Side-chain changes in a minibinder against Holospora holo-[acyl-carrier-protein] synthase

This site on holo-[acyl-carrier-protein] synthase from Holospora is assembled from helices, strands and loops, with greasy side chains lying among polar groups. A binder has to fit that uneven surface closely enough to displace water, while compensating any polar group it buries. The starting design is a helical minibinder of 73 residues. All structures and changes in binding described here are computational predictions, unconfirmed by measurement.

Target sequence: MEHNFLKSFQTVVGLGVDLLEVSRLKKKIQRHGENFLNRVFTEKEQSYCREKLNCYGHYASRFCAKEAFVKALGWGISNRCSWLDIEVFHDEKGRPNLNISEKVYTYLPWSRITTHLSISDEKHYACATVILLVPLEYL

Starting binder sequence: NETEEDRHRRFIARQKIKLFRAIATVFEGKGFPDEAARLREIADRIEASDDFDEIDALVEEGRSIVRAVDAAN

Predicted complex (target, then binder):
Amino acid sequence: MEHNFLKSFQTVVGLGVDLLEVSRLKKKIQRHGENFLNRVFTEKEQSYCREKLNCYGHYASRFCAKEAFVKALGWGISNRCSWLDIEVFHDEKGRPNLNISEKVYTYLPWSRITTHLSISDEKHYACATVILLVPLEYL
Amino acid sequence: NETEEDRHRRFIARQKIKLFRAIATVFEGKGFPDEAARLREIADRIEASDDFDEIDALVEEGRSIVRAVDAAN
């Protein structure tokens, strides 16, 4: 296999930001219980958030991360990309990252996306920023 | 009247535009300015087109330019 110069370059294909008042998400969780949680968050996300003192802030930041991701594509939550198709996790260095389901990739012209996620949450607000990069592809 | 399928095809077209423009920038830096200009012209034509058959043909034309530079490099 020959080396391809384009494989060493990446381009930004999207940027998304979302800001959410934590109390609004808290009210939805309290009103709808596990039905809402199971529709929006994976079991791994729920397990992570339940262990935190500020669990609603962590739920809110995951919600923001998913919104920021679809905004970065110029999409919204839809049949192509639902809440459960996006999973926030922490890597071995404790940094937040995104797992994207294979279904979403069937709607994209790229076989690989590099995501950069930054999340922040405090008592009143949660915020997330997502940058999407794609390696330049020969073909 | 734009269908959901048409909106998706336009999304795909926008991604091809971004890639061709990014590749054109790389080609300028690598000494392929004519090919870079051609890719940018192709990207501009895709952006202006409302005909998906024309867009598909333009995408293939851009791919051919990239393949030719890659083979020469």
């Amino acid at each position: 296999m020959e080396h391809n110069f384009l494989k060493s370059f990446q381009t930004v294909v999207g940027l998304g930001v979302d800001l959410l008042e934590v109390s609004r998400l808290k009210k939805k969780i309290q009103r709808h219980g596990e039905n809402f949680l199971n529709r929006v968050f994976t079991e791994k996300e729920q397990s992570y958030c339940r262990e935190k003192l500020n669990c609603y802030g962590h739920y809110a930041s995951r919600f923001c991360a998913k919104e920021a991701f679809v905004k970065a594509l110029g999409w919204g939550i839809s049949n192509r990309c639902s809440w459960l198709d996006i999973e926030v996790f922490h890597d071995e260095k404790g940094r937040p990252n995104l797992n994207i389901s294979e279904k979403v990739y069937t709607y994209l012209p790229w076989s690989r996306i590099t995501t950069h996620l930054s999340i922040s949450d405090e008592k009143h607000y949660a915020c997330a920023t997502v940058i999407l990069l794609v390696p330049l592809e020969y073909l | 009247n734009e269908t959901e399928e048409d909106r998706h095809r336009r999304f795909i077209a926008r991604q091809k535009i971004k890639l061709f423009r990014a590749i054109a920038t790389v080609f300028e830096g690598k000494g392929f300015p004519d090919e870079a200009a051609r890719l940018r012209e192709i990207a501009d034509r895709i952006e202006a087109s409302d005909d998906f058959d024309e867009i598909d043909a333009l995408v293939e034309e851009g791919r051919s330019i990239v393949r030719a530079v890659d083979a020469a490099n």

The starting design has no reliable placement on the target, so its residues have no contacts we can assign. The first design mutates two of them in helix 1, His8Val/Gln15Met. The predicted outcome is a loss of binding. Both mutations trade polar groups for hydrophobic ones, but the complex remains undefined and offers no explanation.

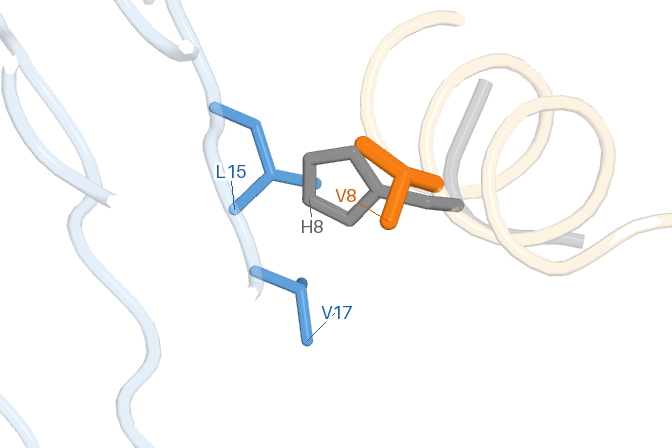
His8Val near target Leu15 and Val17, with the old binder laid onto the new pose, the old side chain gray, the new one orange and target residues blue. Each close-up shows one of several predicted models, with close polar atoms joined by dashes; the discussion ignores those that don't recur across predictions.

Ile12Tyr/Val26Leu enlarges two branched side chains in helix 1. With the starting design as the baseline, it lowers predicted affinity. The binder still finds no dependable position, so we cannot say where the extra bulk goes.

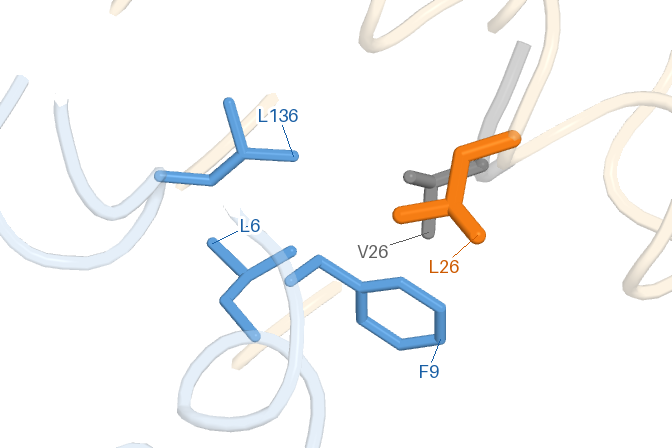
Val26Leu with target Leu6, Phe9 and Leu136.

Leu19Glu/Val26Ala puts a charge on helix 1 and trims a valine to alanine. In its presence, modelled binding appears diminished. No trustworthy contacts emerge, although the loss of hydrophobic surface is a plausible cost.

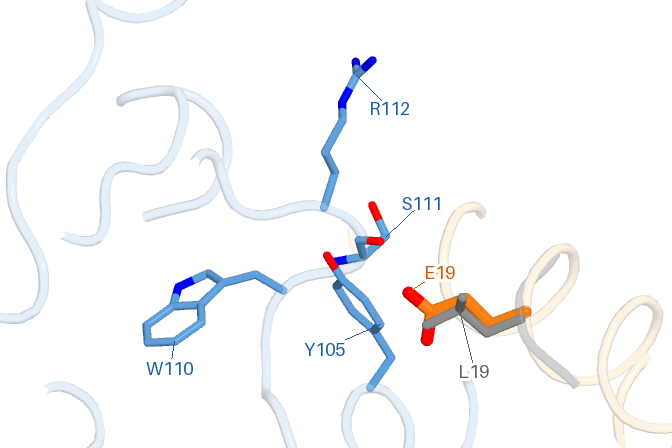
Leu19Glu near target Tyr105, Trp110 and Arg112, with the old binder laid onto the new pose.

Ala22Met/Arg63Ile adds hydrophobic side chains to helices 1 and 3. The binder bearing it is predicted to engage the target less tightly than the starting design does. Its placement is uncertain too, and simply adding grease seems insufficient.

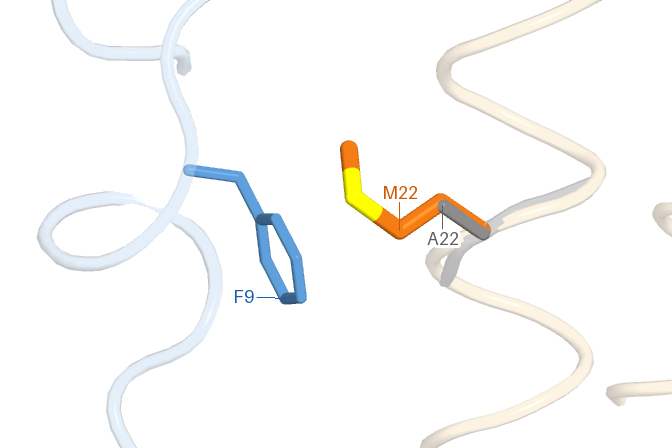
Ala22Met near target Phe9, with the old binder superposed on the new pose.

Arg63Glu/Arg67Lys reverses one charge on helix 3 and conserves another. This variant of the starting design is a weaker binder in the prediction. Without a settled complex, the loss cannot be traced to any particular charge pair.

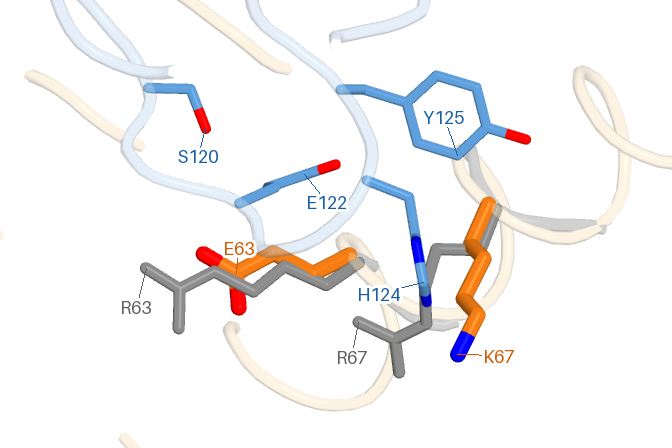
Arg63Glu/Arg67Lys near target Glu122, His124 and Tyr125, with the old binder laid onto the new pose.

Glu4Lys/Phe27Ile reverses a charge early in helix 1 and replaces a ring near its far end. The computed outcome is a loss of binding against the starting design. The docking stays ambiguous, and the two effects cannot be separated.

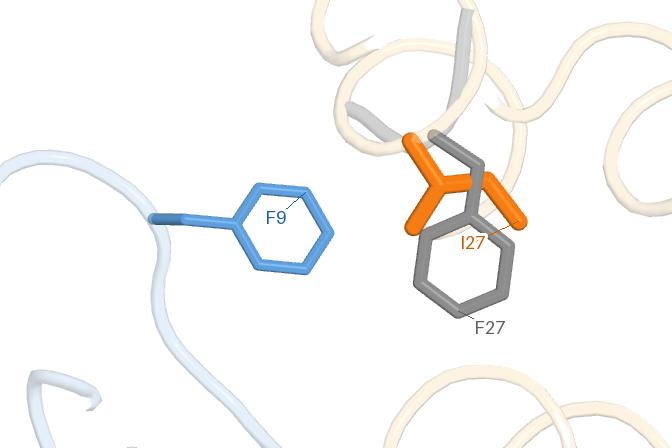
Phe27Ile near target Phe9, with the old binder superposed on the new pose.

Phe20Ala/Phe27Ile removes two aromatic rings from helix 1. Relative to the starting design, it raises predicted affinity greatly, and both mutations are carried forward in the best design so far. There is now a defined interface, where Ile27 rests against target Phe5 and Ala20 just grazes target Leu139. Perhaps a ring at position 20 kept the helix from seating. Since Ile27 also appeared in a weaker design, Ala20 is the tempting explanation, but that design carried Glu4Lys, and neither mutation is tested alone.

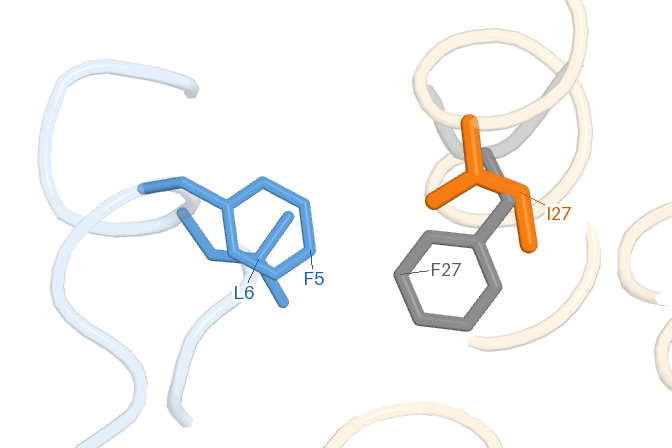
Phe27Ile with target Phe5 and Leu6.

His8Ile/Lys30Asn alters both ends of this interface. His8 lies against target Tyr107 and hydrogen-bonds to its backbone, while Lys30 leans on target Phe5 and Phe9. With these mutations, predicted binding appears greatly diminished relative to the best design so far, and the defined placement is lost. Isoleucine cannot make a side-chain hydrogen bond and asparagine lacks lysine's long hydrocarbon stem, so either could be responsible.

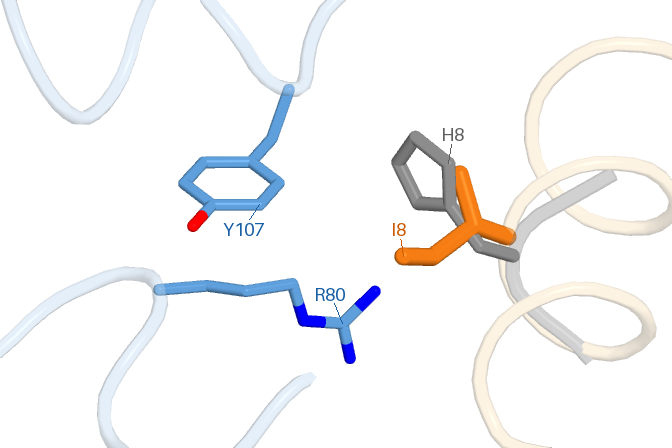
His8Ile near target Arg80 and Tyr107, with the variant laid onto the earlier pose.

Leu19Arg/Arg67Gln changes a leucine in the middle of helix 1, nestled among target Thr11, Tyr138 and Leu139, and a helix 3 arginine touching target His3. This binder is expected to engage the target far less tightly than the best design so far. Arg19 hydrogen-bonds to the backbone of target Pro135 and Tyr138 and still touches Leu139, while Gln67 has no lasting partner. Binder Asn73 reaches target Phe5, but binder Lys16 loses its hydrogen bond, and Ile23 and Val66 lose packing. The new bonds probably fail to repay placing a charge in hydrophobic surroundings.

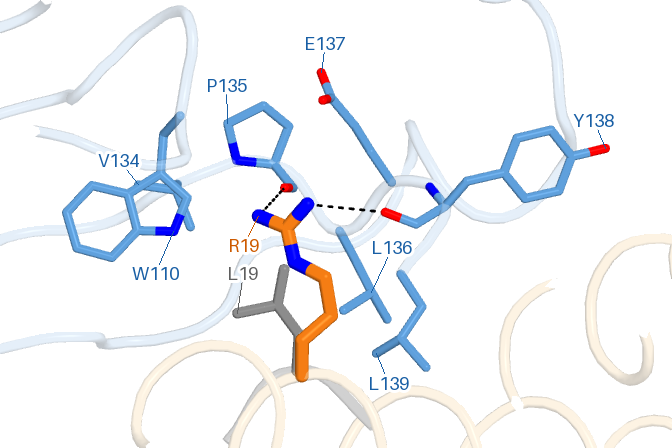
Leu19Arg with target Pro135, Tyr138 and Leu139.

Lys16Phe/Ile27Pro replaces a lysine that bonds to the backbone of target Tyr138 and touches Leu139, along with the isoleucine on target Phe5. As a variant of the best design so far, it is a much weaker binder in the model, with no reliable placement. Proline probably disturbs helix 1, and phenylalanine has no side-chain hydrogen-bond donor.

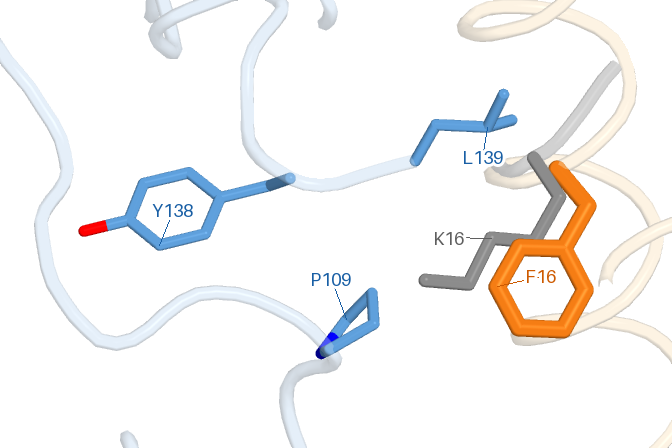
Lys16Phe near target Pro109, Tyr138 and Leu139, with the variant laid onto the earlier pose.

Phe11Met/Val26Ile changes the ring that sits among target Leu73, Trp75 and Leu108, and the valine against target Phe9. The predicted outcome is a large loss of binding, and the complex becomes uncertain. Flexible methionine may be a poor substitute for a flat ring, though the larger residue at 26 could contribute.

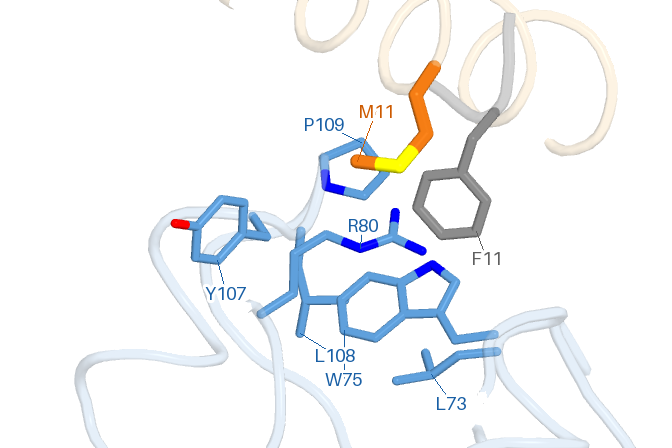
Phe11Met with target Leu73, Trp75 and Leu108.

Phe11Leu/Leu19Ile replaces the same ring, together with the leucine beside target Thr11, Tyr138 and Leu139. Against the best design so far, it sharply lowers computed affinity. No dependable pose remains. Both positions are still hydrophobic, which suggests that shape matters at one or both.

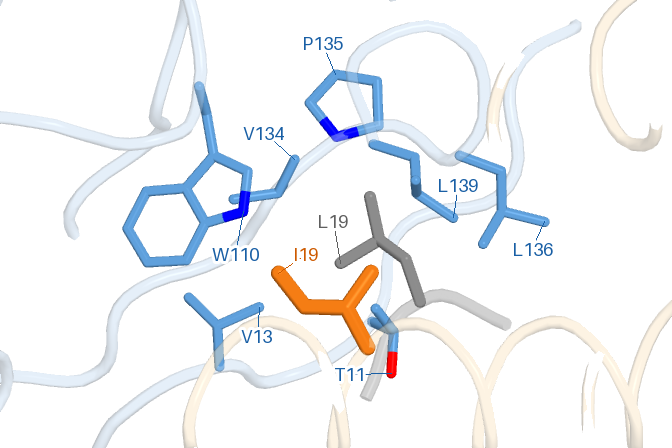
Leu19Ile with target Thr11, Val134, Leu136 and Leu139.

Val26Tyr/Asp70Ile changes the valine on target Phe9 and a helix 3 aspartate on target Phe5. In its presence, modelled binding appears much diminished. Tyr26 touches both phenylalanines and Ile70 meets target Asn4 and Phe5, but binder Ala22 leaves target Leu136, and binder Lys30 and Val66 leave Phe5. The new side chains may win their contacts by displacing their neighbours.

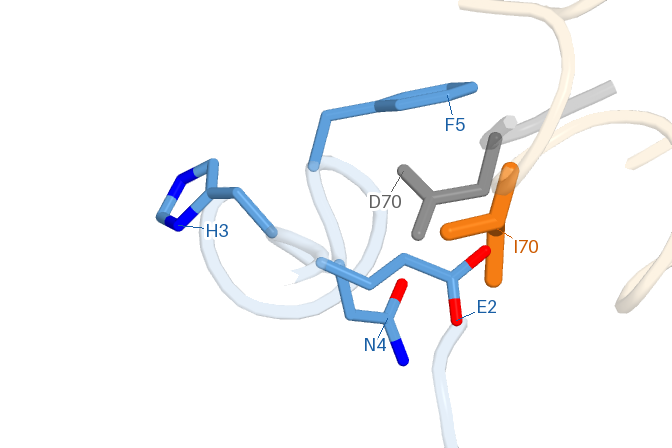
Asp70Ile with target Glu2, His3, Asn4 and Phe5.

Lys30Leu/Val59Tyr replaces the lysine spanning target Phe5 and Phe9 and a helix 3 valine that only brushes target Leu139. The resulting binder is predicted to hold the target less tightly than the best design so far. Leu30 keeps Phe5 but loses Phe9, and Tyr59 finds no steady partner. Lysine's reach may be what suits position 30.

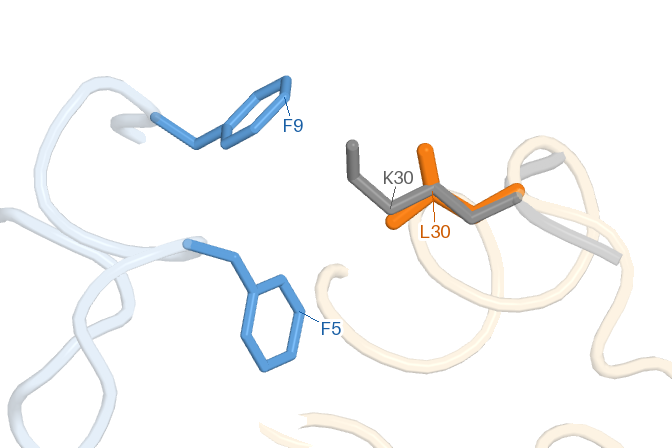
Lys30Leu with target Phe5 and Phe9.

Leu19Ile/Ile23Leu swaps isomers on adjacent turns of helix 1, where Leu19 meets target Thr11, Tyr138 and Leu139, and Ile23 meets target Leu6, Leu136 and Leu139. This variant is computed to be a far weaker binder. Ile19 trades target Thr11 for Val134 and Leu136, and Leu23 trades target Leu6 for Phe5. Binder Val26 also gains Phe5, while Val66 and Arg67 on helix 3 lose their contacts. With composition unchanged, the likely cause is that different branching shifts how the helices sit.

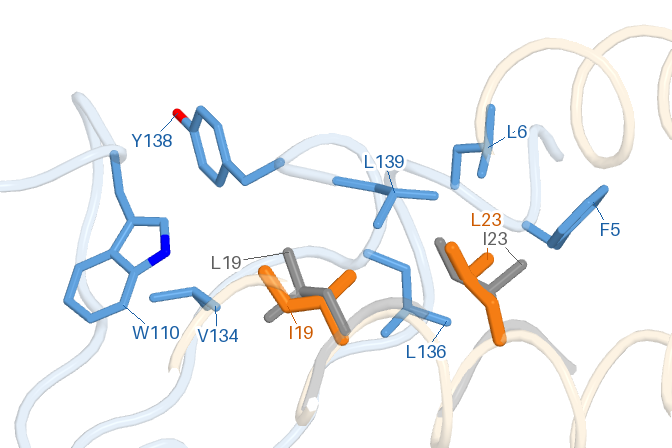
Leu19Ile/Ile23Leu with target Phe5, Leu6, Val134, Leu136 and Leu139.

Lys16Met/Val69Tyr changes the lysine bonded to the backbone of target Tyr138 and a helix 3 valine against target Phe5. The expected outcome is a large loss of binding, with no settled placement. Methionine keeps much of lysine's length but lacks its amino group, so that bond may matter, although tyrosine could also crowd Phe5.

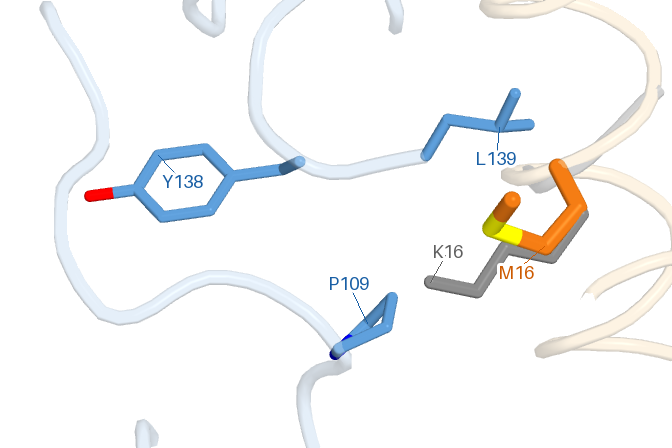
Lys16Met near target Pro109, Tyr138 and Leu139, with the variant superposed on the earlier pose.

His8Tyr/Phe11Ile replaces the histidine on target Tyr107 and the ring among target Leu73, Trp75 and Leu108. Compared with the best design so far, it lowers predicted affinity greatly. The pose is indeterminate, as with the other nonaromatic residues at 11. That suggests a need for a ring, though each came with a second mutation.

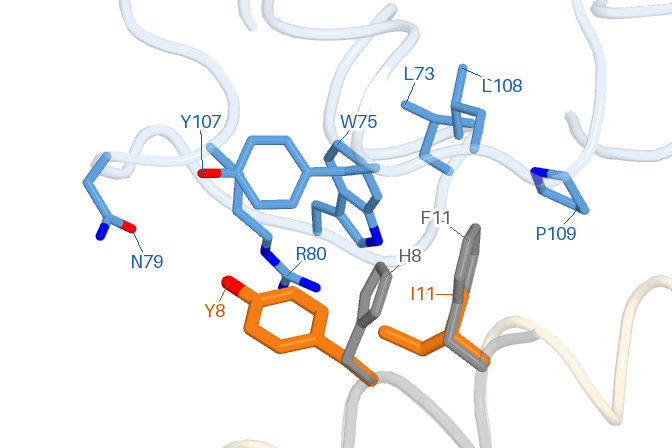
His8Tyr/Phe11Ile near target Leu73, Trp75, Arg80 and Tyr107, with the variant laid onto the earlier pose.

Leu19Val/Arg67Gln shortens the leucine beside target Thr11, Tyr138 and Leu139 and replaces the arginine on target His3. With this pair, computed binding appears diminished. Val19 touches target Leu136 and Leu139, and Gln67 has no stable contact. Binder Lys16 moves its backbone bond from target Tyr138 to Leu139, and binder Val66 leaves target Phe5. The loss is smaller than with Leu19Arg/Arg67Gln, so position 19 seems to tolerate a small hydrophobe better than a long, charged side chain.

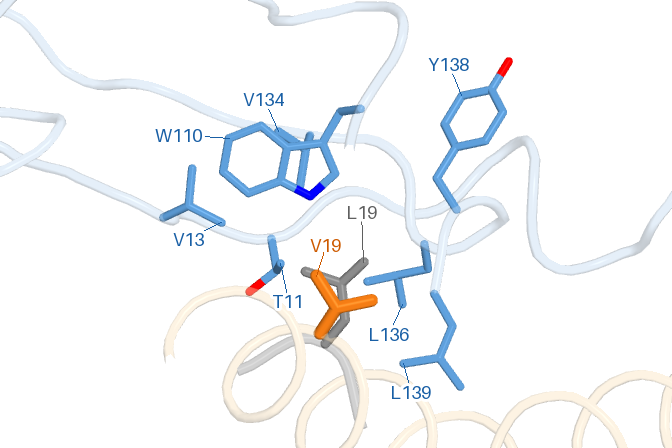
Leu19Val with target Thr11, Leu136, Tyr138 and Leu139.

Phe11Trp/Asp70Glu enlarges the ring among target Leu73, Trp75 and Leu108 and lengthens the acid on target Phe5. The binder bearing it is predicted to engage the target more tightly than the best design so far, and both mutations are kept. Trp11 hydrogen-bonds to the backbone of target Leu73 and lies against Trp75, Leu108, Pro109 and Trp110, while Glu70 touches target His3 and Phe5. Target Arg80 gains a salt bridge with binder Glu4 and contact with His8, although binder Ile12 leaves target Pro109 and binder Val66 leaves target Phe5. The indole's broader face and NH donor offer a plausible explanation, but Glu70 may share the credit.

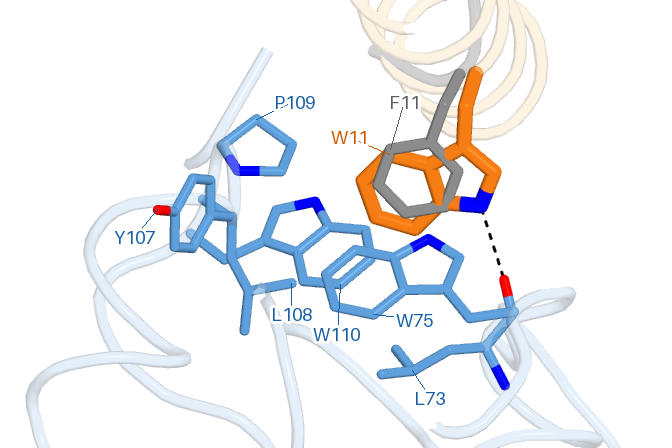
Phe11Trp with target Leu73, Trp75, Leu108, Pro109 and Trp110.

The best design overall is therefore Phe11Trp/Phe20Ala/Phe27Ile/Asp70Glu, with a well-defined modelled interface and far stronger predicted binding than the start.

Final binder sequence: NETEEDRHRRWIARQKIKLARAIATVIEGKGFPDEAARLREIADRIEASDDFDEIDALVEEGRSIVRAVEAAN

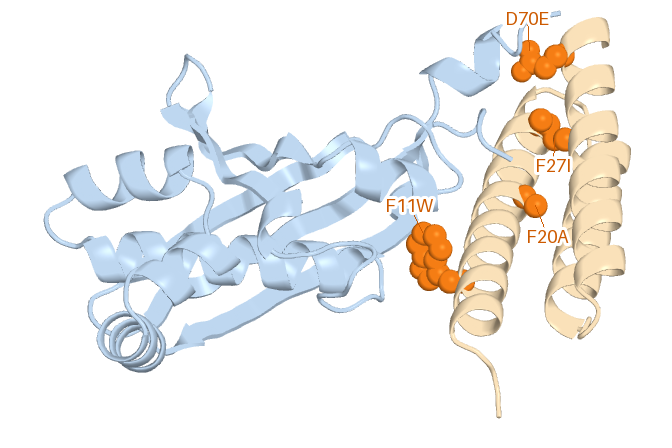
The whole final complex, with the target pale blue, the binder pale orange and the side chains that differ from the start as orange spheres.

Because the mutations came in pairs, preferences at single positions remain inferences. The predictions favor an interface carried by helix 1, with closely fitted hydrophobic side chains and hydrogen bonds to the target's backbone. At one end they favor an aromatic residue at binder position 11, best of all tryptophan, against target Trp75 and Leu108 to Trp110. Beside it, binder His8 bonds to target Tyr107 and binder Glu4 pairs with target Arg80.

In the middle, they favor binder Leu19 and Ile23 against the target's stretch from Val134 to Leu139, a small residue at 20, and Lys16 to reach the backbone of target Tyr138. Binder Lys18 and Arg63 add backbone bonds to target Val13 and Leu139, respectively. At the far end, binder Val26, Ile27 and the stem of Lys30 cover the patch formed by target Phe5 and Phe9, supported by Val69 and Glu70 from helix 3.

The changes to avoid, on these predictions, are losing the ring at 11, placing a charge at 19, altering the branching at 19 and 23, removing the donors at 8 and 16, putting proline in helix 1, and adding bulky rings around target Phe5 and Phe9.